# Nanobody Replacements Against a Bacillota Zinc Finger Protein

The target was a zinc finger protein from Bacillota, possibly one domain of a longer chain. The binder was a nanobody of 115 residues. Both chains are numbered sequentially from their first residue, not by an antibody scheme.

Target sequence: MESKKFICIGCPKGCSLEVQHHEKKIHEISGYNCKIGLKYAETEFTEPKRTITTTVKLKSGLLPFVPVKTRDPVNKEKMFEVMNVIRKLEIESPVKVGDIVVSNIAGTGVDLVCTRNIKRVS

Starting design: QVQLQESGGGLVQAGGSLRLSCAASGSSVRRNEVTWYRQAPGKQREWVATMLPSGQAIYASSVEGRFTLSRDNAKNTVYLQMNSLKPEDTAVYYCNLAERYRSYWGQGTQVTVSS

Predicted structure:
Amino acid sequence: MESKKFICIGCPKGCSLEVQHHEKKIHEISGYNCKIGLKYAETEFTEPKRTITTTVKLKSGLLPFVPVKTRDPVNKEKMFEVMNVIRKLEIESPVKVGDIVVSNIAGTGVDLVCTRNIKRVS
Amino acid sequence: QVQLQESGGGLVQAGGSLRLSCAASGSSVRRNEVTWYRQAPGKQREWVATMLPSGQAIYASSVEGRFTLSRDNAKNTVYLQMNSLKPEDTAVYYCNLAERYRSYWGQGTQVTVSS
Repeated sequence: MESKKFICIGCPKGCSLEVQHHEKKIHEISGYNCKIGLKYAETEFTEPKRTITTTVKLKSGLLPFVPVKTRDPVNKEKMFEVMNVIRKLEIESPVKVGDIVVSNIAGTGVDLVCTRNIKRVS
Repeated sequence: QVQLQESGGGLVQAGGSLRLSCAASGSSVRRNEVTWYRQAPGKQREWVATMLPSGQAIYASSVEGRFTLSRDNAKNTVYLQMNSLKPEDTAVYYCNLAERYRSYWGQGTQVTVSS
């Protein structure tokens, strides 16, 4: 029996939540004071998410690649599909911080965005 | 005002082919992302393929190699050629056109693949 702890961000109280589990099966959730906290703990435990940071090929830029990231964390199980898409991308210069490279990448609901300004070679 | 009209759906035998069309008015398929989604009965909507403004197409792993996007800028239309169709491809297919700050959906077209 393992335990994992979270801080609920769903309300101003910031409850300290604890999930009792064996592997991926939840046995008990404690420390919540409302249904929002309970739901938060279930979601965070069952859907691990990660922000992806990497580079994309940049055509005619002062640098040959631009750093990019997912705007928000994406489901861990989608990471290989997201990376497969990214490996095939080539975008046009110039680019600016925040420019969307791909909307809703791989159906994750999350945009892939540039994290650096890179000018076009002239 | 932006409108999208999907067409080309129908009933087809497994192993067959269909070509879906997403015709846009009020916005440009050349300048905006156009994405196909599908939703099977009792399932969540899933991403199928995206045509980027550059003309580059990207695909979900489940359809890569079988489905092909193309774009006709003169007709303001994106096509989804679906080959080697399987019963699991049965779904309502939706087209989405994404502008910088908003996106638009079509009404969907039914694709049914019989075994």

The starting design was modelled against a helix carrying the target's Glu81, Val85 and Lys88, the adjoining Leu89 and Glu90, and loop residues from Ile100 to Gly107. In the binder's first loop, Glu33 hydrogen-bonded to target Ser103, both its side chain and its backbone. In the second loop, Gln56 bonded to the backbone of Lys88 and lay against Leu89, while Ile58 sat on Val85 and Val102. Three framework residues completed the contact: Tyr37 hydrogen-bonded to Asn104, Trp47 covered Glu81, Val85, Ala106 and Gly107, and Glu64 formed a salt bridge with Lys88. The third loop added no steady contact.

Everything here, structures and outcomes alike, was computed; nothing was measured. "The parent" means the best design so far, from which each mutant was made.

## L52I + I58K

Both replacements fell in the second loop. Leu52 only grazed the target's Leu89, Val101 and Val102, while Ile58 rested on Val85 and Val102. The mutant was expected to be a far weaker binder, and the parent stayed as it was. The model found no placement it trusted, so there were no new contacts to read. Lysine's charge probably suited the greasy patch under position 58 poorly, though the pair was not separated.

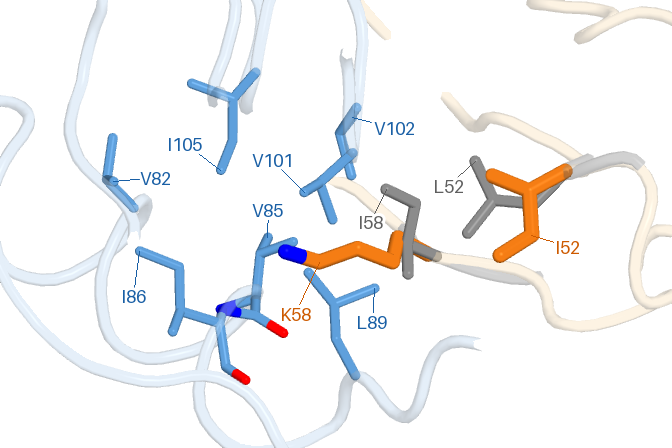
Close-up of L52I and I58K laid onto the parent's pose, with the old side chains gray, the new ones orange and target residues Val82, Val85, Ile86, Leu89, Val101, Val102 and Ile105 blue. Each close-up shows one of several predicted models, with close polar atoms joined by dashes; the description keeps to bonds found in a majority of the models.

## A98F + Y101T

These replacements were in the third loop, where neither Ala98 nor Tyr101 held a steady contact. Predicted affinity increased, and both changes were carried into the new parent. Phe98 now lay against the target's Ile100 and Ser103, and the pose shifted, bringing Leu52 onto Val102. Thr101 still touched nothing steadily. The large aromatic ring probably supplied surface that alanine lacked, but Y101T was not tested alone.

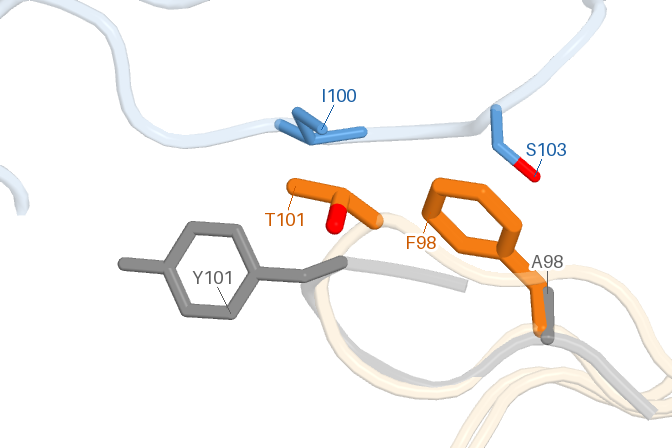
Close-up of A98F and Y101T, with target residues Ile100 and Ser103.

## E33S + L52K + Q56P + I58L

In the parent, Glu33 packed against Val102 and Ser103 and hydrogen-bonded to Ser103; Leu52 covered Val102; Gln56 bonded to the backbone of Lys88 and Glu90 and lay on Leu89; Ile58 met Val85 and Val102. With all four replaced, the mutant was much less likely to bind, by the model, and the parent was kept. No reliable pose emerged. One likely contributor was Pro56, which has no side-chain amide to replace glutamine's hydrogen bonds, but four simultaneous changes cannot be ranked.

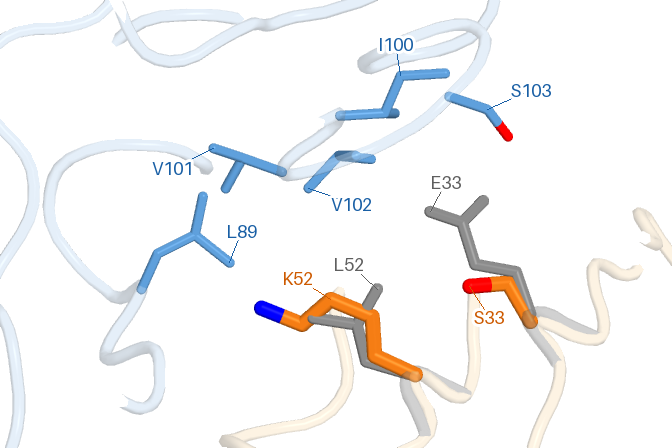
Close-up of E33S and L52K laid onto the parent's pose, with target residues Leu89, Ile100, Val101, Val102 and Ser103.

## E33D + Q56Y + I58E + F98V

This mutant altered all three loops. It replaced Glu33 at Ser103 and Val102, Gln56 at the backbone of Lys88 and Glu90, Ile58 on Val85 and Val102, and Phe98 on Ile100 and Ser103. The combination was expected to hurt badly, and none of it was kept. The binder could not be placed with confidence. Glu58 would put a charge against two valines, a plausible cause that the other three changes leave unproven.

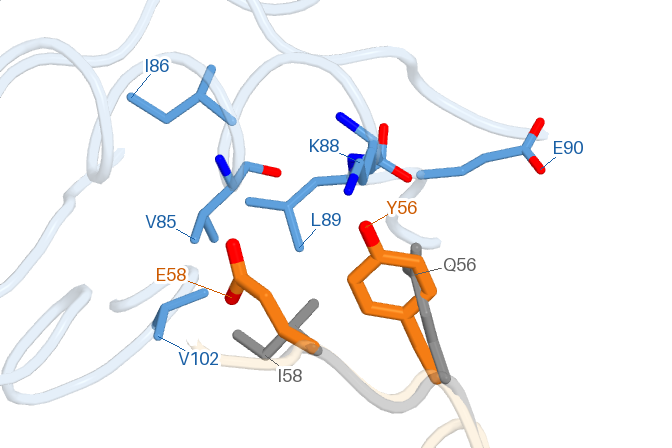
Close-up of Q56Y and I58E laid onto the parent's pose, with target residues Val85, Ile86, Lys88, Leu89, Glu90 and Val102.

## L52I + Q56H + I58K + F98Y

Three second-loop replacements were joined by one in the third. Leu52 had covered Val102, Gln56 had held the backbone of Lys88 and Glu90, Ile58 had sat on Val85 and Val102, and Phe98 had met Ile100 and Ser103. Predicted affinity decreased sharply, leaving the parent unchanged. The modelled complex was again unsettled. A lysine at position 58 was the common element with the earlier L52I + I58K mutant, and its charge again looks ill suited to a hydrophobic contact.

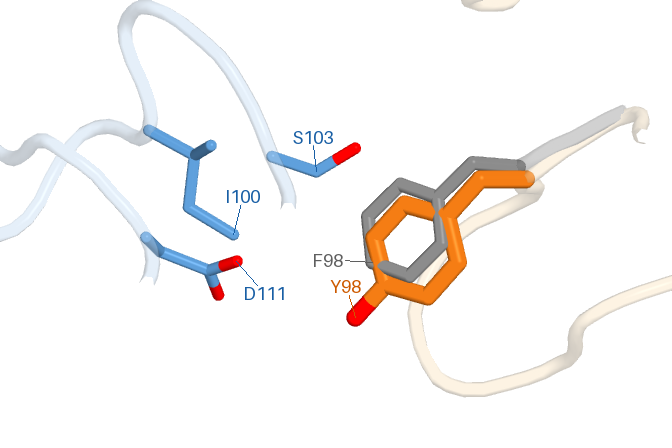
Close-up of F98Y laid onto the parent's pose, with target residues Ile100, Ser103 and Asp111.

## Q56H + F98W

Here Gln56, bonded to the backbone of Lys88 and Glu90 and resting on Leu89, became histidine, and Phe98, packed on Ile100 and Ser103, became tryptophan. The mutant was expected to be a much weaker binder, so the parent stood. Neither new side chain could be given dependable contacts. Loss of glutamine's amide is a reasonable suspect, but the bulkier Trp98 could equally have contributed.

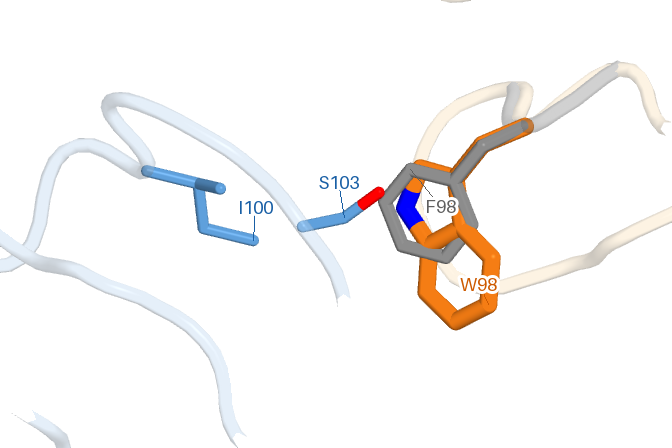
Close-up of F98W laid onto the parent's pose, with target residues Ile100 and Ser103.

## E33R + L52Q + I58L + F98L

Glu33 had bonded to Ser103 and packed beside Val102, Leu52 had covered Val102, Ile58 had spanned Val85 and Val102, and Phe98 had sat on Ile100 and Ser103. Replacing all four was expected to reduce affinity severely, and nothing was carried forward. The model lost its confident arrangement. E33R reversed the charge facing Ser103 and L52Q put a polar group near Val102; either may have mattered, and the result does not say which.

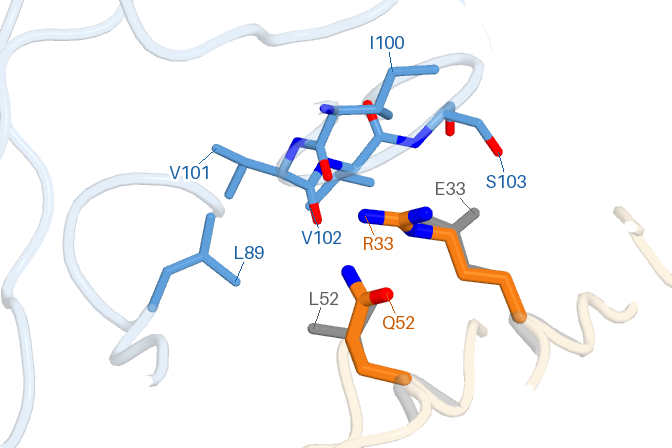
Close-up of E33R and L52Q laid onto the parent's pose, with target residues Leu89, Ile100, Val101, Val102 and Ser103.

## F98Y

This single replacement tested Phe98, which packed on the target's Ile100 and Ser103. Predicted affinity was essentially unchanged, and the parent kept its phenylalanine. Tyr98 stayed against Ser103 but no longer packed on Ile100, while the binder's Ser61 gained hydrogen bonds to Glu81 through both its backbone and its side chain. Tyrosine keeps the aromatic ring, which may be why the swap was tolerated.

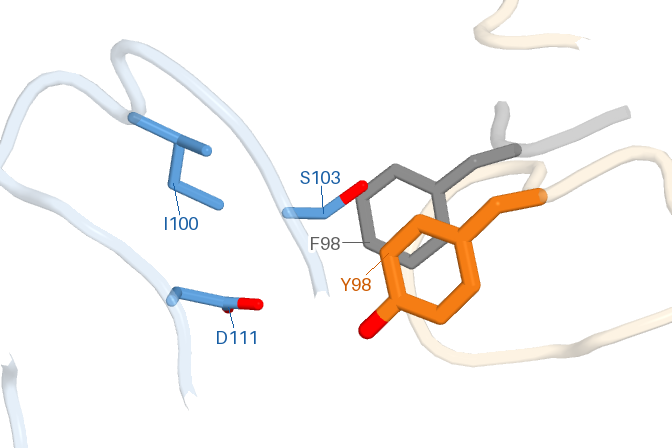
Close-up of F98Y, with target residues Ile100, Ser103 and Asp111.

## E33D + Q56R

Two polar anchors changed together: Glu33, bonded to Ser103, and Gln56, bonded to the backbone of Lys88 and Glu90. The mutant was far less likely to bind, by the model, and the parent remained. No trustworthy pose was returned. Asp33 keeps the negative charge on a shorter side chain, while Arg56 exchanges a neutral amide for a positive charge near Lys88. The latter seems unfavorable, but the two effects cannot be divided.

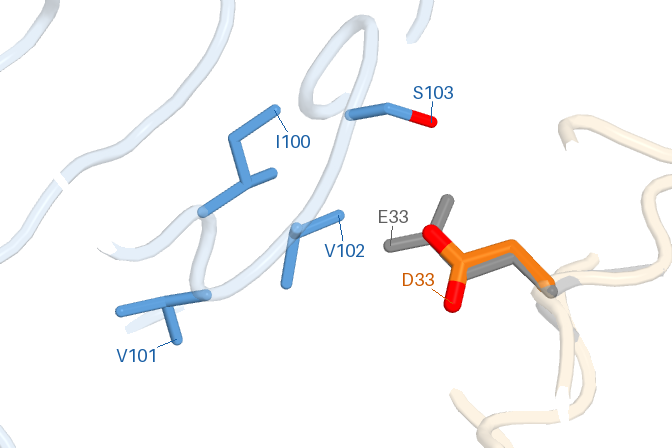
Close-up of E33D laid onto the parent's pose, with target residues Ile100, Val101, Val102 and Ser103.

## E33Q

Only the first loop changed. Glu33 packed on Val102 and Ser103 and hydrogen-bonded to both the side chain and the backbone of Ser103. The replacement was expected to enhance affinity, and Gln33 entered the parent. It kept the packing and the backbone bond but gave up the bond to the serine side chain, and Leu52 eased off Val102. The contact list therefore does not explain the gain; one possibility is that a neutral side chain of similar size is less costly to bury than a charged one.

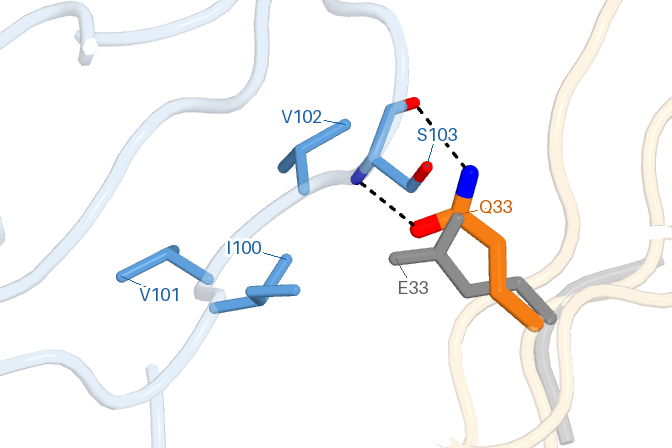
Close-up of E33Q, with target residues Ile100, Val101, Val102 and Ser103.

## L52V + Q56D + I58P + F98Y

Leu52 and Ile58 now made only light contacts, the first with Leu89, Val101 and Val102, the second with Val85, Leu89 and Val102. Gln56 still held the backbone of Lys88 and Glu90, and Phe98 still packed on Ile100 and Ser103. Changing all four was expected to hurt greatly, so the parent did not move. Confidence in the pose vanished. Since F98Y alone had been neutral in the earlier parent, the second-loop changes are the likelier source, without a way to choose among them.

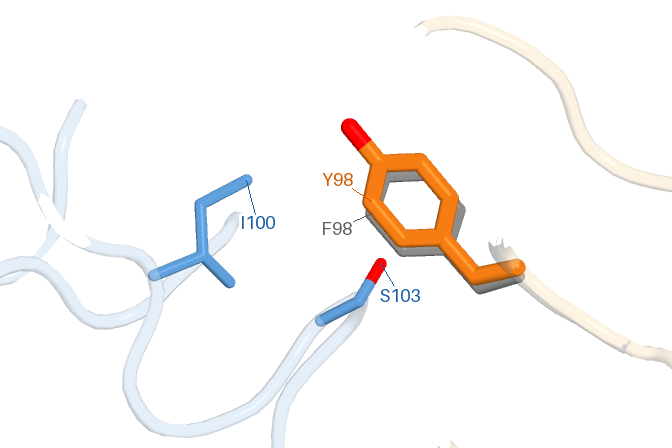
Close-up of F98Y laid onto the parent's pose, with target residues Ile100 and Ser103.

## Q56I + R100N

Gln56 bonded to the backbone of Lys88 and Glu90 and lay on Leu89; the binder's Arg100 merely brushed the target's Ile100. With both replaced, predicted affinity fell steeply, and the parent was retained. The contacts of Ile56 and Asn100 could not be read reliably. Isoleucine cannot form glutamine's side-chain hydrogen bonds, which probably cost more than the faint contact at position 100, though neither was tested alone.

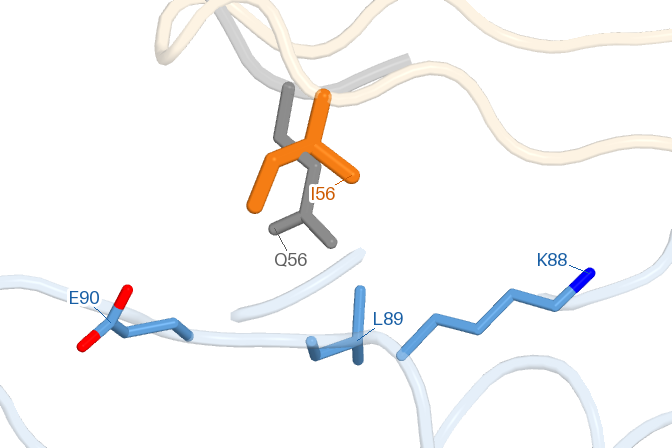
Close-up of Q56I, with target residues Lys88, Leu89 and Glu90.

## L52F

Leu52 had only light contact with Leu89, Val101 and Val102, and this mutant changed nothing else. It was expected to be a weaker binder, and leucine stayed in the parent. Phe52 actually packed more firmly, on Leu89 and Val102. Meanwhile Gln33 gained a bond to the backbone of Val101 but lost its packing on Ser103. The larger ring may have disturbed its neighbor, so more contact at one position did not mean a better prediction overall.

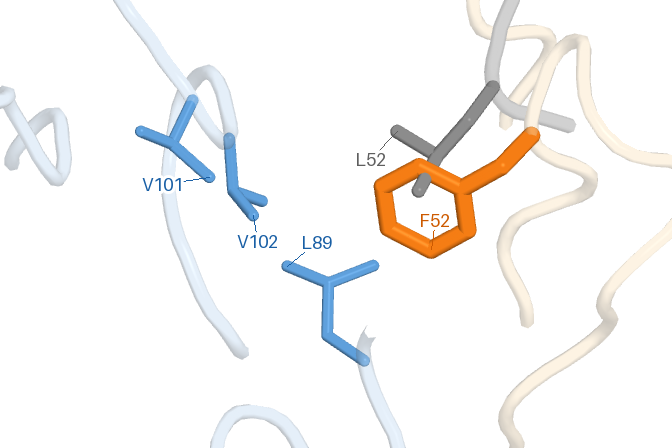
Close-up of L52F, with target residues Leu89, Val101 and Val102.

## F98L

Phe98, packed on Ile100 and Ser103, was replaced on its own. The model expected this to reduce affinity, and phenylalanine was kept. Leu98 only grazed Ser103 and lost Ile100, although Leu52 moved onto Val102. Leucine is hydrophobic but not aromatic, and its smaller surface probably filled the site less well.

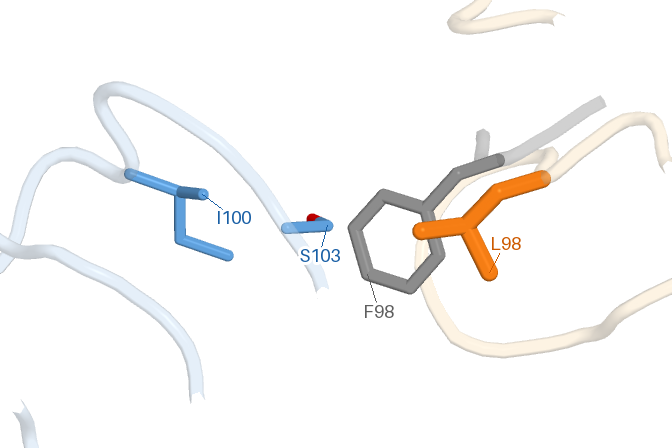
Close-up of F98L, with target residues Ile100 and Ser103.

## Q56H + R100L

Gln56 again began with its bonds to the backbone of Lys88 and Glu90 and its packing on Leu89, and Arg100 with its slight touch on Ile100. The pair of replacements was expected to make a much weaker binder, and the parent was unaltered. No firm pose followed. Histidine lacks glutamine's amide, the likelier problem given how little Arg100 touched, but R100L was never separated from it.

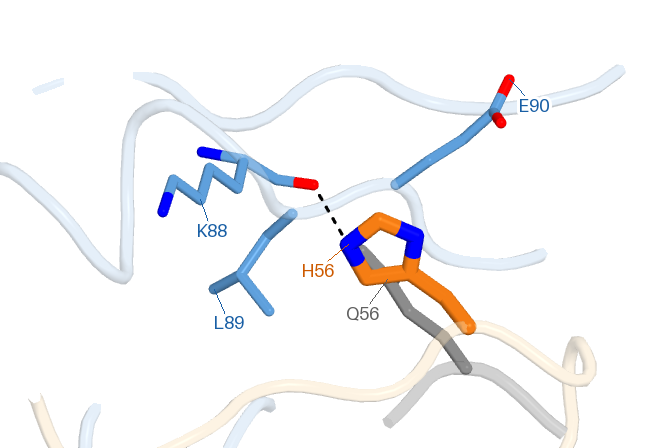
Close-up of Q56H, with target residues Lys88, Leu89 and Glu90.

## I58L + S103N

Ile58 lightly touched the target's Val85, Leu89 and Val102. The binder's own Ser103, not to be confused with the target's Ser103, had no steady contact. The mutant was more likely to bind, by the model, and both replacements joined the parent. Leu58 packed on Val85 and Leu89, and Leu52 settled on Val102, while Asn103 still touched nothing steadily. Leucine's hydrophobic side chain seems to suit this patch, but the pair shares the credit.

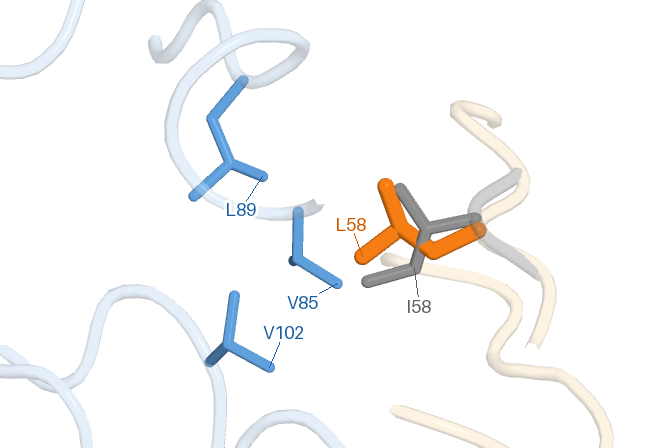
Close-up of I58L, with target residues Val85, Leu89 and Val102.

## Q33E + L58I + F98H + N103S

Three of these replacements restored starting residues; F98H was new. Gln33 had held the backbone of Ser103, Leu58 had packed on Val85 and Leu89, Phe98 had covered Ile100 and Ser103, and Asn103 had been idle. Predicted affinity decreased, and the parent was left intact. Glu33 regained its bond to the Ser103 side chain, Ile58 returned to Val85 and Val102, and Ser61 bonded to Glu81, yet His98 kept only Ser103. The more polar histidine may suit Ile100 less well, but the loss belongs to the group.

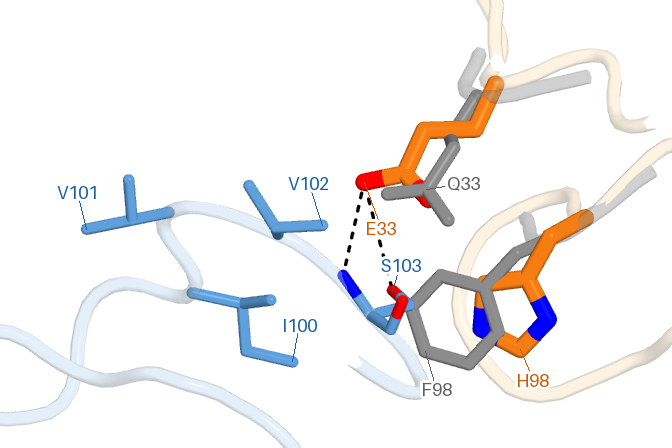
Close-up of Q33E and F98H, with target residues Ile100, Val101, Val102 and Ser103.

## Q33E + F98A

Gln33 bonded to the backbone of Ser103 and packed on it, while Phe98 covered Ile100 and Ser103. Replacing both was expected to reduce affinity greatly, so neither change was adopted. Glu33 held Ser103 and also packed on Val102, but Ala98 made no steady contact. The missing aromatic surface is the clearest visible loss, with Q33E a possible second factor.

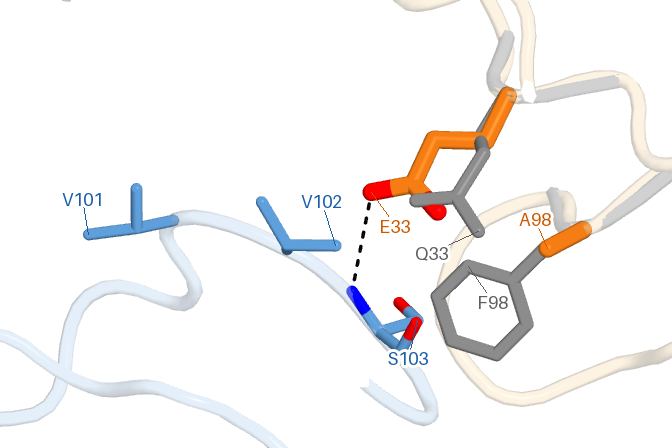
Close-up of Q33E and F98A, the parent binder laid onto the mutant's pose, with target residues Val101, Val102 and Ser103.

## R30S + L52I + A57P + E99D

Of these four positions, only Leu52 touched the target, packing on Val102; Arg30, Ala57 and Glu99 had no steady contact. The combination was expected to help, and all four replacements were carried forward. Ile52 made just light contacts with Leu89, Glu90, Val101 and Val102, and the other three stayed clear of the target. These contacts do not explain the improvement, and no single change can claim it.

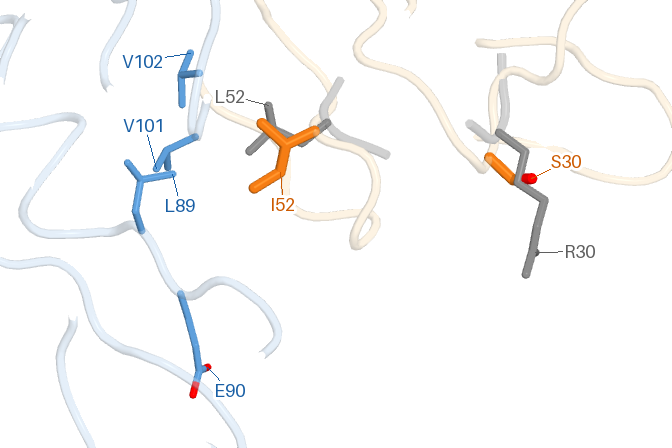
Close-up of R30S and L52I, with target residues Leu89, Glu90, Val101 and Val102.

## The final design

This last parent was the best overall, and was expected to be a far stronger binder than the starting design. It carried R30S, E33Q, L52I, A57P, I58L, A98F, E99D, Y101T and S103N.

Final design: QVQLQESGGGLVQAGGSLRLSCAASGSSVSRNQVTWYRQAPGKQREWVATMIPSGQPLYASSVEGRFTLSRDNAKNTVYLQMNSLKPEDTAVYYCNLFDRTRNYWGQGTQVTVSS

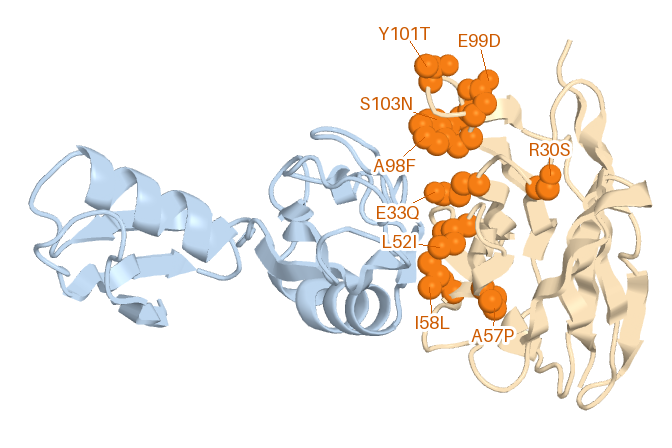
The whole final complex, target pale blue and binder pale orange, with side chains that differ from the start shown as orange spheres.

## What this target wants from a binder

The predictions favor a neutral, glutamine-sized side chain at position 33, hydrogen-bonded to the backbone of the target's Ser103. Glutamine improved on glutamate when tested alone; serine, aspartate and arginine appeared only in failing combinations.

At position 56, they favor keeping glutamine, which reaches the backbone of Lys88 and Glu90. Every mutant that replaced it fell far, whether with proline, tyrosine, histidine, arginine, aspartate or isoleucine. None was tested alone, so this is a strong pattern, not an isolated effect.

Position 58 wants a hydrophobic side chain against Val85 and Leu89. Leucine was in the improved pair, though it also appeared in failing groups; lysine, glutamate and proline are best avoided, with the same caution about companions. Position 98 wants an aromatic ring near Ile100 and Ser103: phenylalanine served well, tyrosine was equivalent, and leucine alone was weaker. Tryptophan remains unresolved, having been tried only beside Q56H.

Position 52 favors a modest aliphatic side chain. Phenylalanine alone was worse despite firmer packing, and isoleucine succeeded in one combination after failing in others that also carried I58K. Tyr37, Trp47 and Glu64 were never varied, so the sensible default is to preserve their modelled contacts with Asn104, the Val85 and Ala106 to Gly107 surface, and Lys88. Finally, contact counts alone are a poor guide here: E33Q gave up a hydrogen bond and was still predicted to improve.